# Design review: a helical minibinder against fungal Ssu72

The target is fungal Ssu72, a phosphatase that acts on the C-terminal domain of RNA polymerase II. The binding site combines an acidic helix face, a largely hydrophobic strand beside it, and a short loop.

Target sequence: MVKFAVICASNMNRSMEAHYQLKKQGYNIESFGTGSAVRLPGPTATQPKIYHFGTAYNQIYDELKLQDKSLYTRNGLLMMLDRNRGVKSAPQRFHDEQRFFDVIFTCEERVFDAVCEELLNRAGVNSKPVHVINVDIEDNHREATLGAKTIIELAWQIEASKDLERDMDRIIEEVQNKVSHKLLYTVAFY

Starting binder, 64 residues: MRRRRRFRESREERNRRRKEKYRRLRELFWMRAIMLERADELGIDKEEIKRAFKELFNEIMRED

In silico complex, binder last:
């Protein structure tokens, strides 16, 4: 059984939609963010809501609802947080995670680069291979949903493989031909 | 004759550079794994290997 991770910047939207969908399908999956903090839209473009990783989705939900229920209902954040708190308790930072994964999905190039850098910092002797696959997903509700479908297609083909090192280039090519998302792929080592 | 040159890359040139960047990254990880595996046999300090490949990683990430 392949151990999956899915990672975006804040562990709020893109990674959580994919986490939710893969978990429903029965995959072994965790999710994380790579940012220094959790960033959410606020009342204006220049006033984001900033939280530490580890702040419970419940706490963020309650705080935003108290501050402006109408705004955060209209912009979809309360619905997003409600989905998130049903999946796990809090956003988690990839840099704080010590477990090994077989396959890591990232949701944009800067996250892909950050994950690769962190993996480089961790590597030791006789390192286990890890396959890192970027799926370029814009950070909005509609695109997160579409991106999760691409990640499910990848996960399905990956679980069917008997030898990922042999098969992954073919899997990436086949899925790339089926989807509009731009895919990037590398193999790193723990 | 071009009357005005664009001083940013064409889309095709940018895509080629990005593909080359990530091809180099994949090669970097592979080479690093091999060298770390054989470090004792080769008489090389593993921390020096890690430092050298970290510098190469930084170089790859800075070249856009």
């Amino acid at each position: 059984m392949v151990k999956f991770a899915v990672i975006c910047a804040s562990n709020m939207n893109r990674s959580m939609e994919a986490h939710y969908q893969l978990k429903k399908q029965g995959y072994n999956i965790e999710s994380f963010g790579t940012g220094s903090a959790v960033r959410l839209p606020g009342p204006t473009a220049t006033q984001p809501k900033i939280y530490h990783f580890g702040t419970a989705y419940n706490q963020i939900y309650d705080e935003l609802k108290l501050q402006d229920k109408s705004l955060y209902t209209r912009n979809g954040l309360l619905m997003m947080l409600d989905r998130n708190r049903g999946v796990k308790s809090a956003p988690q930072r990839f840099h704080d995670e010590q477990r090994f994964f077989d396959v890591i999905f990232t949701c944009e190039e800067r996250v892909f680069d950050a994950v690769c850098e962190e993996l480089l910092n961790r590597a030791g002797v006789n390192s286990k291979p890890v396959h890192v696959i970027n799926v370029d997903i814009e950070d909005n509700h509609r695109e997160a949903t579409l991106g999760a479908k691409t990640i499910i297609e990848l996960a399905w083909q990956i679980e069917a493989s008997k030898d990922l090192e042999r098969d992954m280039d073919r899997i990436i090519e086949e899925v790339q031909n089926k989807v509009s998302h731009k895919l990037l792929y590398t193999v790193a080592f723990y | 004759m071009r009357r005005r040159r664009r001083f940013r890359e064409s889309r095709e040139e940018r895509n080629r550079r990005r593909k080359e960047k990530y091809r180099r990254l994949r090669e970097l990880f592979w080479m690093r794994a091999i060298m770390l595996e054989r470090a004792d046999e080769l008489g090389i300090d593993k921390e020096e290997i890690k430092r050298a490949f970290k510098e190469l990683f930084n170089e790859i990430m800075r070249e856009d």

All structures and outcomes described here come from computation, and none has been checked in the laboratory.

In the starting design, the binder's first helix lays Tyr22, Phe29 and Trp30 along the site, while its Arg18 and Lys21 pair with acidic target residues. The second helix adds Lys54 and Phe57 near target Glu117 and Leu120. Each variant mutates the incumbent, meaning the best binder so far.

## Variant 1: Pro28, Arg36, Lys57, Leu61

With proline in place of Leu28, arginine in place of Leu36, lysine in place of Phe57 and leucine in place of Met61, predicted binding is far weaker. The incumbent's Phe57 covers target Cys116, Glu117 and Leu120, and its Met61 meets target Asp113. The variant cannot be placed reliably. A helix-breaking proline and the loss of aromatic packing are both plausible causes.

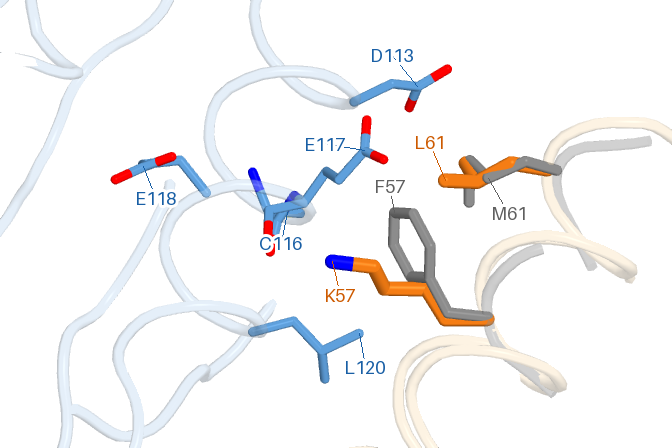
Lysine in place of Phe57 and leucine in place of Met61, overlaid on the earlier pose near target Asp113 and Leu120, with old side chains gray, new ones orange and target residues blue. Only one of the repeated predictions is pictured each time, with dashes for its possible hydrogen bonds; some don't hold up in repeat predictions, and the text doesn't count them.

## Variant 2: Lys22, Val29, Trp32, Asn54

Lysine in place of Tyr22, valine in place of Phe29, tryptophan in place of Arg32 and asparagine in place of Lys54 make predicted binding much weaker. The original Tyr22 hydrogen-bonds to target Glu109 and Asp113, while Phe29 spans the target's helix and strand. No dependable pose emerges, perhaps because both rings disappear along with the salt bridge from Lys54 to target Glu117.

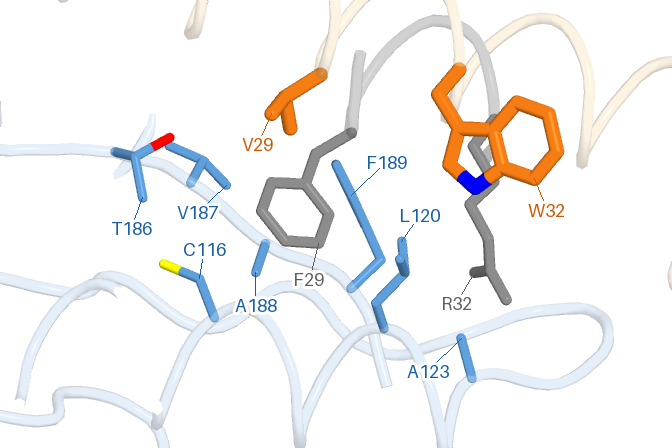
Valine in place of Phe29 and tryptophan in place of Arg32, overlaid on the earlier pose near target Leu120 and Val187.

## Variant 3: Tyr29, Ile32, Ile36, Gln58

This variant puts tyrosine in place of Phe29, isoleucine in place of both Arg32 and Leu36, and glutamine in place of Asn58; predicted binding is far weaker. Phe29 normally sits among target Cys116, Leu120, Val187 and Ala188, a nonpolar patch where a hydroxyl may be costly to bury. Isoleucine also cannot reproduce arginine's hydrogen bond to the backbone of target Leu120. The new pose is too uncertain to confirm either explanation.

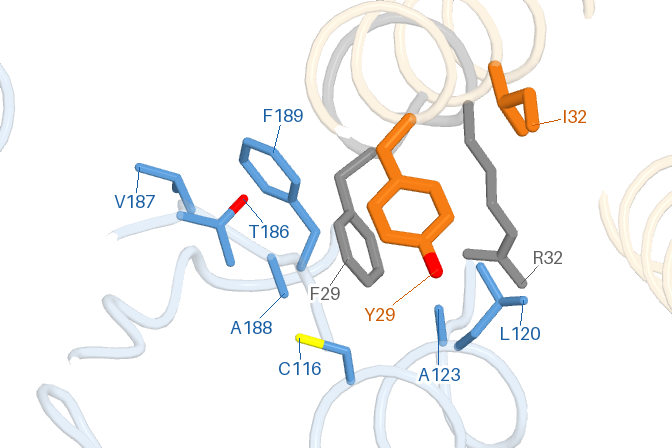
Tyrosine in place of Phe29 and isoleucine in place of Arg32, overlaid on the earlier pose near target Cys116 and Leu120.

## Variant 4: Phe25, Lys29, Lys32, His36

Phenylalanine in place of Leu25, lysine in place of both Phe29 and Arg32, and histidine in place of Loop-facing Leu36 give much weaker predicted binding. Leu25 and Phe29 both rest against target Cys116 in the incumbent. The variant has no trustworthy pose, but a larger ring could crowd this patch, and Lys29 would bring a charge into it.

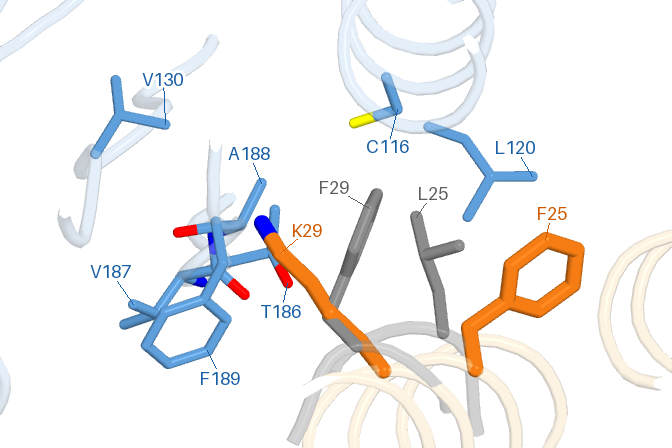
Lysine in place of Phe29 and phenylalanine in place of Leu25, overlaid on the earlier pose near target Cys116 and Val187.

## Variant 5: His15

With histidine in place of Asn15, predicted binding is stronger, and this variant becomes the incumbent. Asparagine only grazes target Lys182, whereas histidine lies against both Lys182 and Leu184. Its ring probably extends the packed surface at this end of the site. Elsewhere, binder Arg18 gains packing against target Glu109, and binder Tyr22 and Arg26 gain backbone hydrogen bonds with target Thr186.

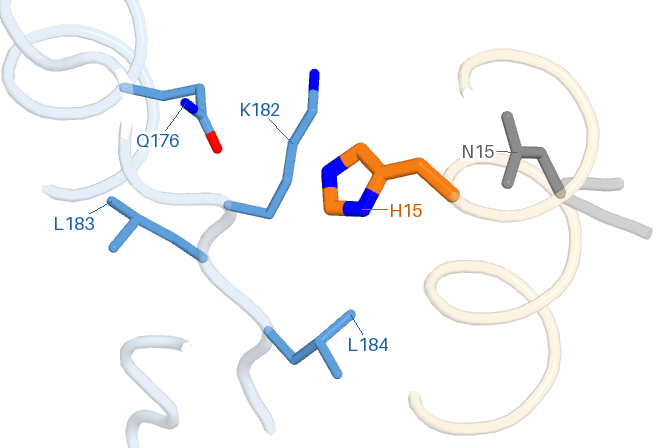
Histidine in place of Asn15, beside target Lys182 and Leu184.

## Variant 6: Glu22, Met33, Tyr57, Glu64

Glutamate in place of both Tyr22 and Asp64, methionine in place of Ala33 and tyrosine in place of Phe57 leave predicted binding far weaker. Glu22 still touches target Phe112 and Leu184, but loses the tyrosine's hydrogen bonds to target Glu109 and Asp113 and puts a negative charge beside the latter. That mismatch may outweigh the new contact between Met33 and target Ser127, although no mutation is isolated here.

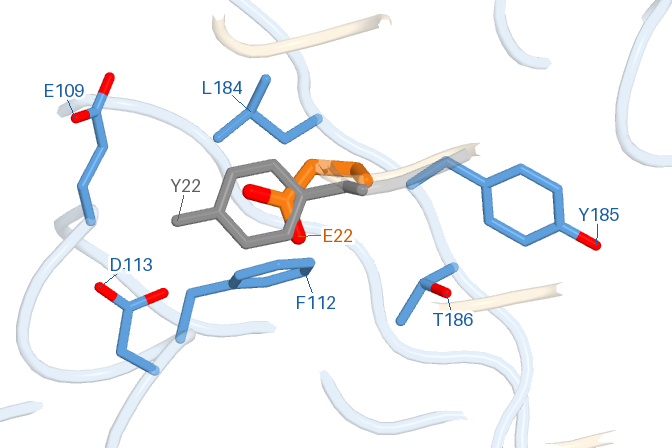
Glutamate in place of Tyr22, near target Glu109, Phe112 and Asp113.

## Variant 7: Glu40

Glutamate in place of Asp40 leaves predicted binding essentially unchanged. Neither side chain holds a lasting contact with the target, and the charge is the same. The incumbent keeps Asp40.

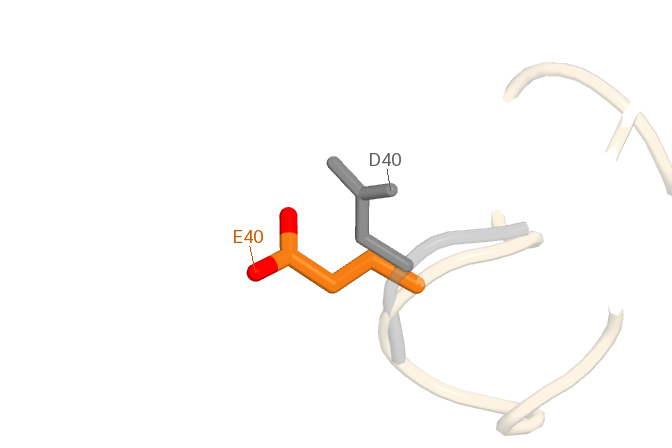
Glutamate in place of Asp40, with no target residue close enough to show.

## Variant 8: Lys26

With lysine in place of Arg26, predicted binding is about the same. Lysine retains the packing against target Val187 and the backbone hydrogen bond with target Thr186, but drops the salt bridge to target Asp169. That bridge therefore appears dispensable. The incumbent stands.

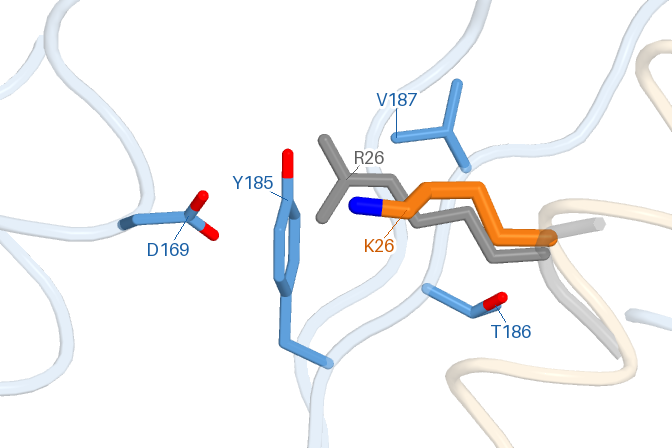
Lysine in place of Arg26, near target Asp169, Thr186 and Val187.

## Variant 9: Asn33

Asparagine in place of Ala33 makes no appreciable difference to predicted binding. It preserves contact with target Phe189, and both it and binder Glu37 gain hydrogen bonds to target Ser127. Meanwhile, binder Lys21 loses its salt bridge to target Asp113. Gains and losses may cancel, and the incumbent is retained.

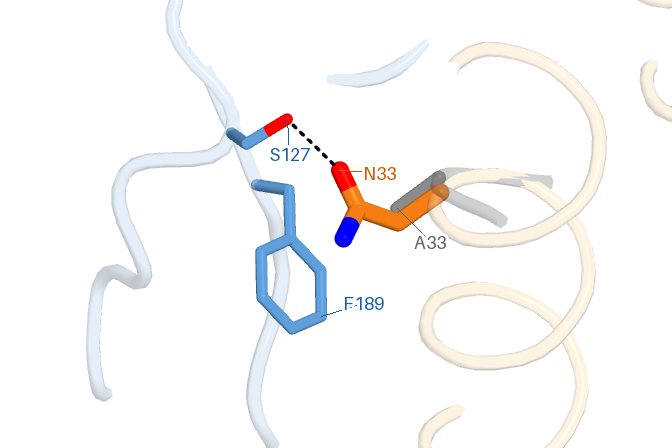
Asparagine in place of Ala33, beside target Ser127 and Phe189.

## Variant 10: Ser2

With serine in place of Arg2, predicted binding holds level. This position lies in a loop at the binder's N-terminus, where neither residue steadily engages the target. The mutation is not carried forward.

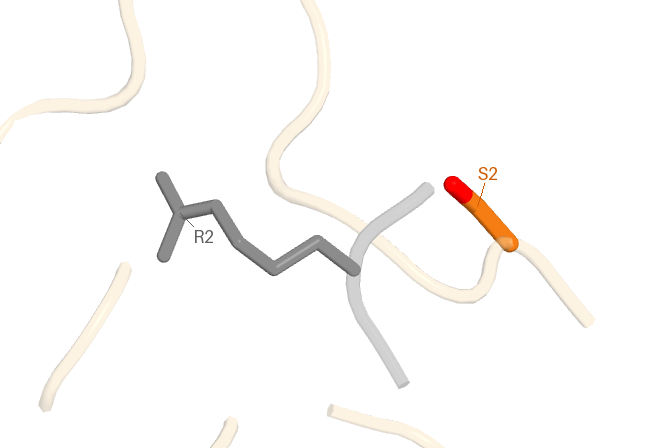
Serine in place of Arg2, with the old binder overlaid on the new pose and no target residue nearby.

## Variant 11: Leu26, Leu29, Leu32, Ile53

Leucine in place of each of Arg26, Phe29 and Arg32, together with isoleucine in place of Phe53, makes predicted binding much weaker. In the incumbent, the first three contact the target's strand or its Leu120, which binder Phe53 only brushes. No reliable pose remains, suggesting that hydrophobic character alone cannot substitute for the shape and reach of these side chains.

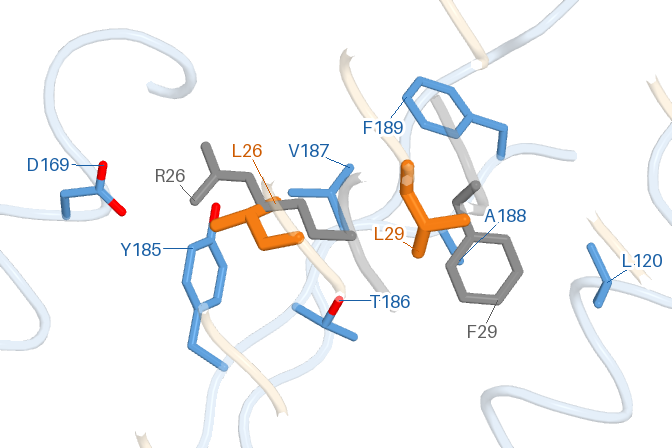
Leucine in place of both Phe29 and Arg26, near target Leu120, Asp169 and Val187.

## Variant 12: Ile18, Arg21, Ile32, Met53

The mutations are isoleucine in place of both Arg18 and Arg32, arginine in place of Lys21 and methionine in place of Phe53, and predicted binding is far weaker. The incumbent's Arg18 pairs with target Glu109 and leans on target Leu184, while its Lys21 pairs with target Glu109 and Asp113. Removing a positive charge here could hurt, but the variant's placement is too uncertain to assign a cause.

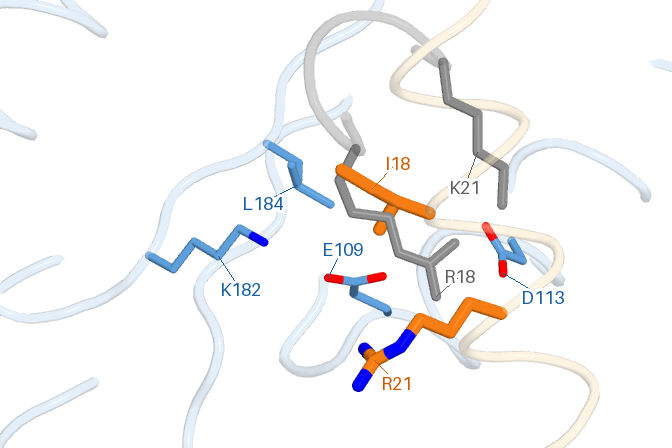
Isoleucine in place of Arg18 and arginine in place of Lys21, near target Glu109 and Asp113.

## Variant 13: His29, Phe32, Tyr36, Ala54

Histidine in place of Phe29, phenylalanine in place of Arg32, tyrosine in place of Leu36 and alanine in place of Lys54 yield much weaker predicted binding. His29 stays on the target's strand, hydrogen-bonding to the Val187 backbone, but loses target Cys116 and Leu120. Ala54 gives up the salt bridge to target Glu117 and the hydrogen bond to target Asn121. Phe32 and Tyr36 reach the target's loop, apparently without compensating for the looser hold on its helix.

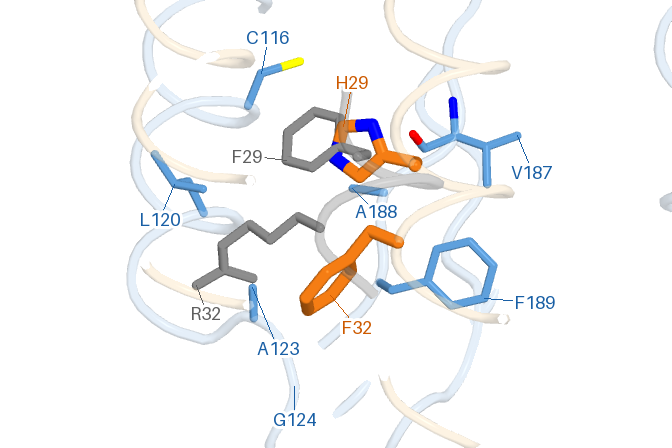
Histidine in place of Phe29 and phenylalanine in place of Arg32, near target Leu120, Ala123 and Val187.

## Variant 14: Lys26, Leu32, Asn33, Gln37

With lysine in place of Arg26, leucine in place of Arg32, asparagine in place of Ala33 and glutamine in place of Glu37, predicted binding is stronger. All four join His15 in the new incumbent.

Where Glu37 only skims target Ser127, Gln37 hydrogen-bonds to it and to the backbone of target Val125. Asn33 also bonds to that serine, Leu32 trades arginine's contacts with target Leu120 for packing against target Ala123, and Lys26 again forgoes target Asp169. Binder Leu36, Asp40 and Lys46 gain loop contacts too. Since Lys26 and Asn33 are each neutral alone, the improvement probably comes from Leu32, Gln37 or the mutations acting together around the loop.

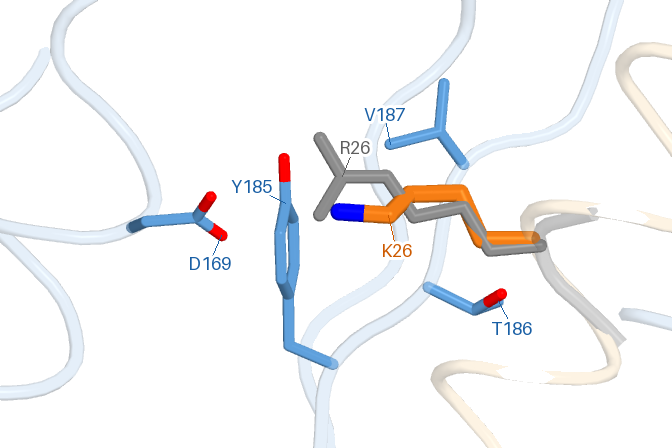
Lysine in place of Arg26, beside target Asp169, Thr186 and Val187.

## Variant 15: Asn26

Asparagine in place of Lys26 makes predicted binding far weaker, so lysine stays. Lys26 rests on target Val187 and makes a backbone hydrogen bond with target Thr186, whereas the variant finds no convincing pose. Arginine and lysine both offer a long aliphatic stem, and the short, polar asparagine may be unable to supply that packing.

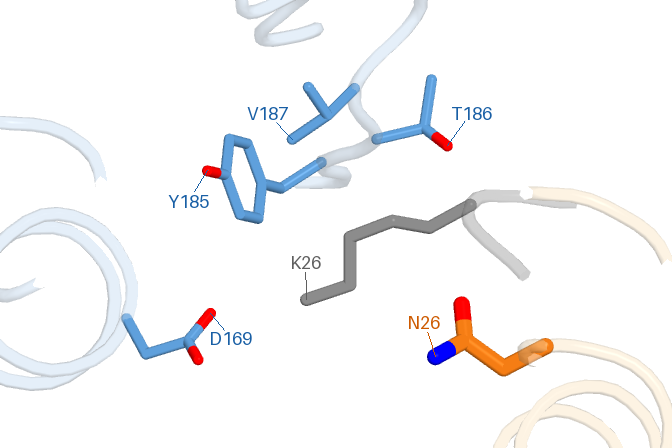
Asparagine in place of Lys26, overlaid on the earlier pose near target Thr186 and Val187.

## The resulting design

Variant 14 is the overall best, carrying His15, Lys26, Leu32, Asn33 and Gln37. Its predicted binding is far stronger than that of the starting design, and its interface is modelled with confidence.

Final sequence: MRRRRRFRESREERHRRRKEKYRRLKELFWMLNIMLQRADELGIDKEEIKRAFKELFNEIMRED

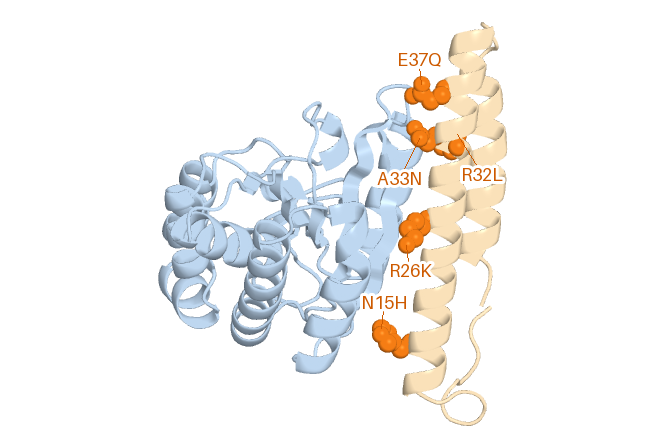
The whole final complex, with the target pale blue, the binder pale orange and side chains that differ from the start as orange spheres.

## What this target wants from a binder

The predictions favor an aromatic core on the binder: Tyr22 hydrogen-bonding to target Glu109 and Asp113, Phe29 bridging helix and strand, and Phe57 covering target Cys116 and Leu120. Every variant replacing one of these fares much worse, though always with other mutations present. Binder Trp30 meets target Phe189 but is never varied. Around this core, the favored designs keep positive charges at binder positions 18, 21 and 54, facing the acidic helix.

Single mutations give the clearest guidance, favoring histidine over asparagine at binder position 15, and a long lysine or arginine at 26. At the target's loop, the models prefer a combination of leucine at binder position 32 and neutral amides at 33 and 37, with both amides bonding to target Ser127.

The predictions argue against asparagine at binder position 26 and, less directly, against an acid at 22, a smaller or more polar residue at 29, and proline within the first helix. The gains in predicted binding come from extending the edges of the interface while its aromatic core stays intact.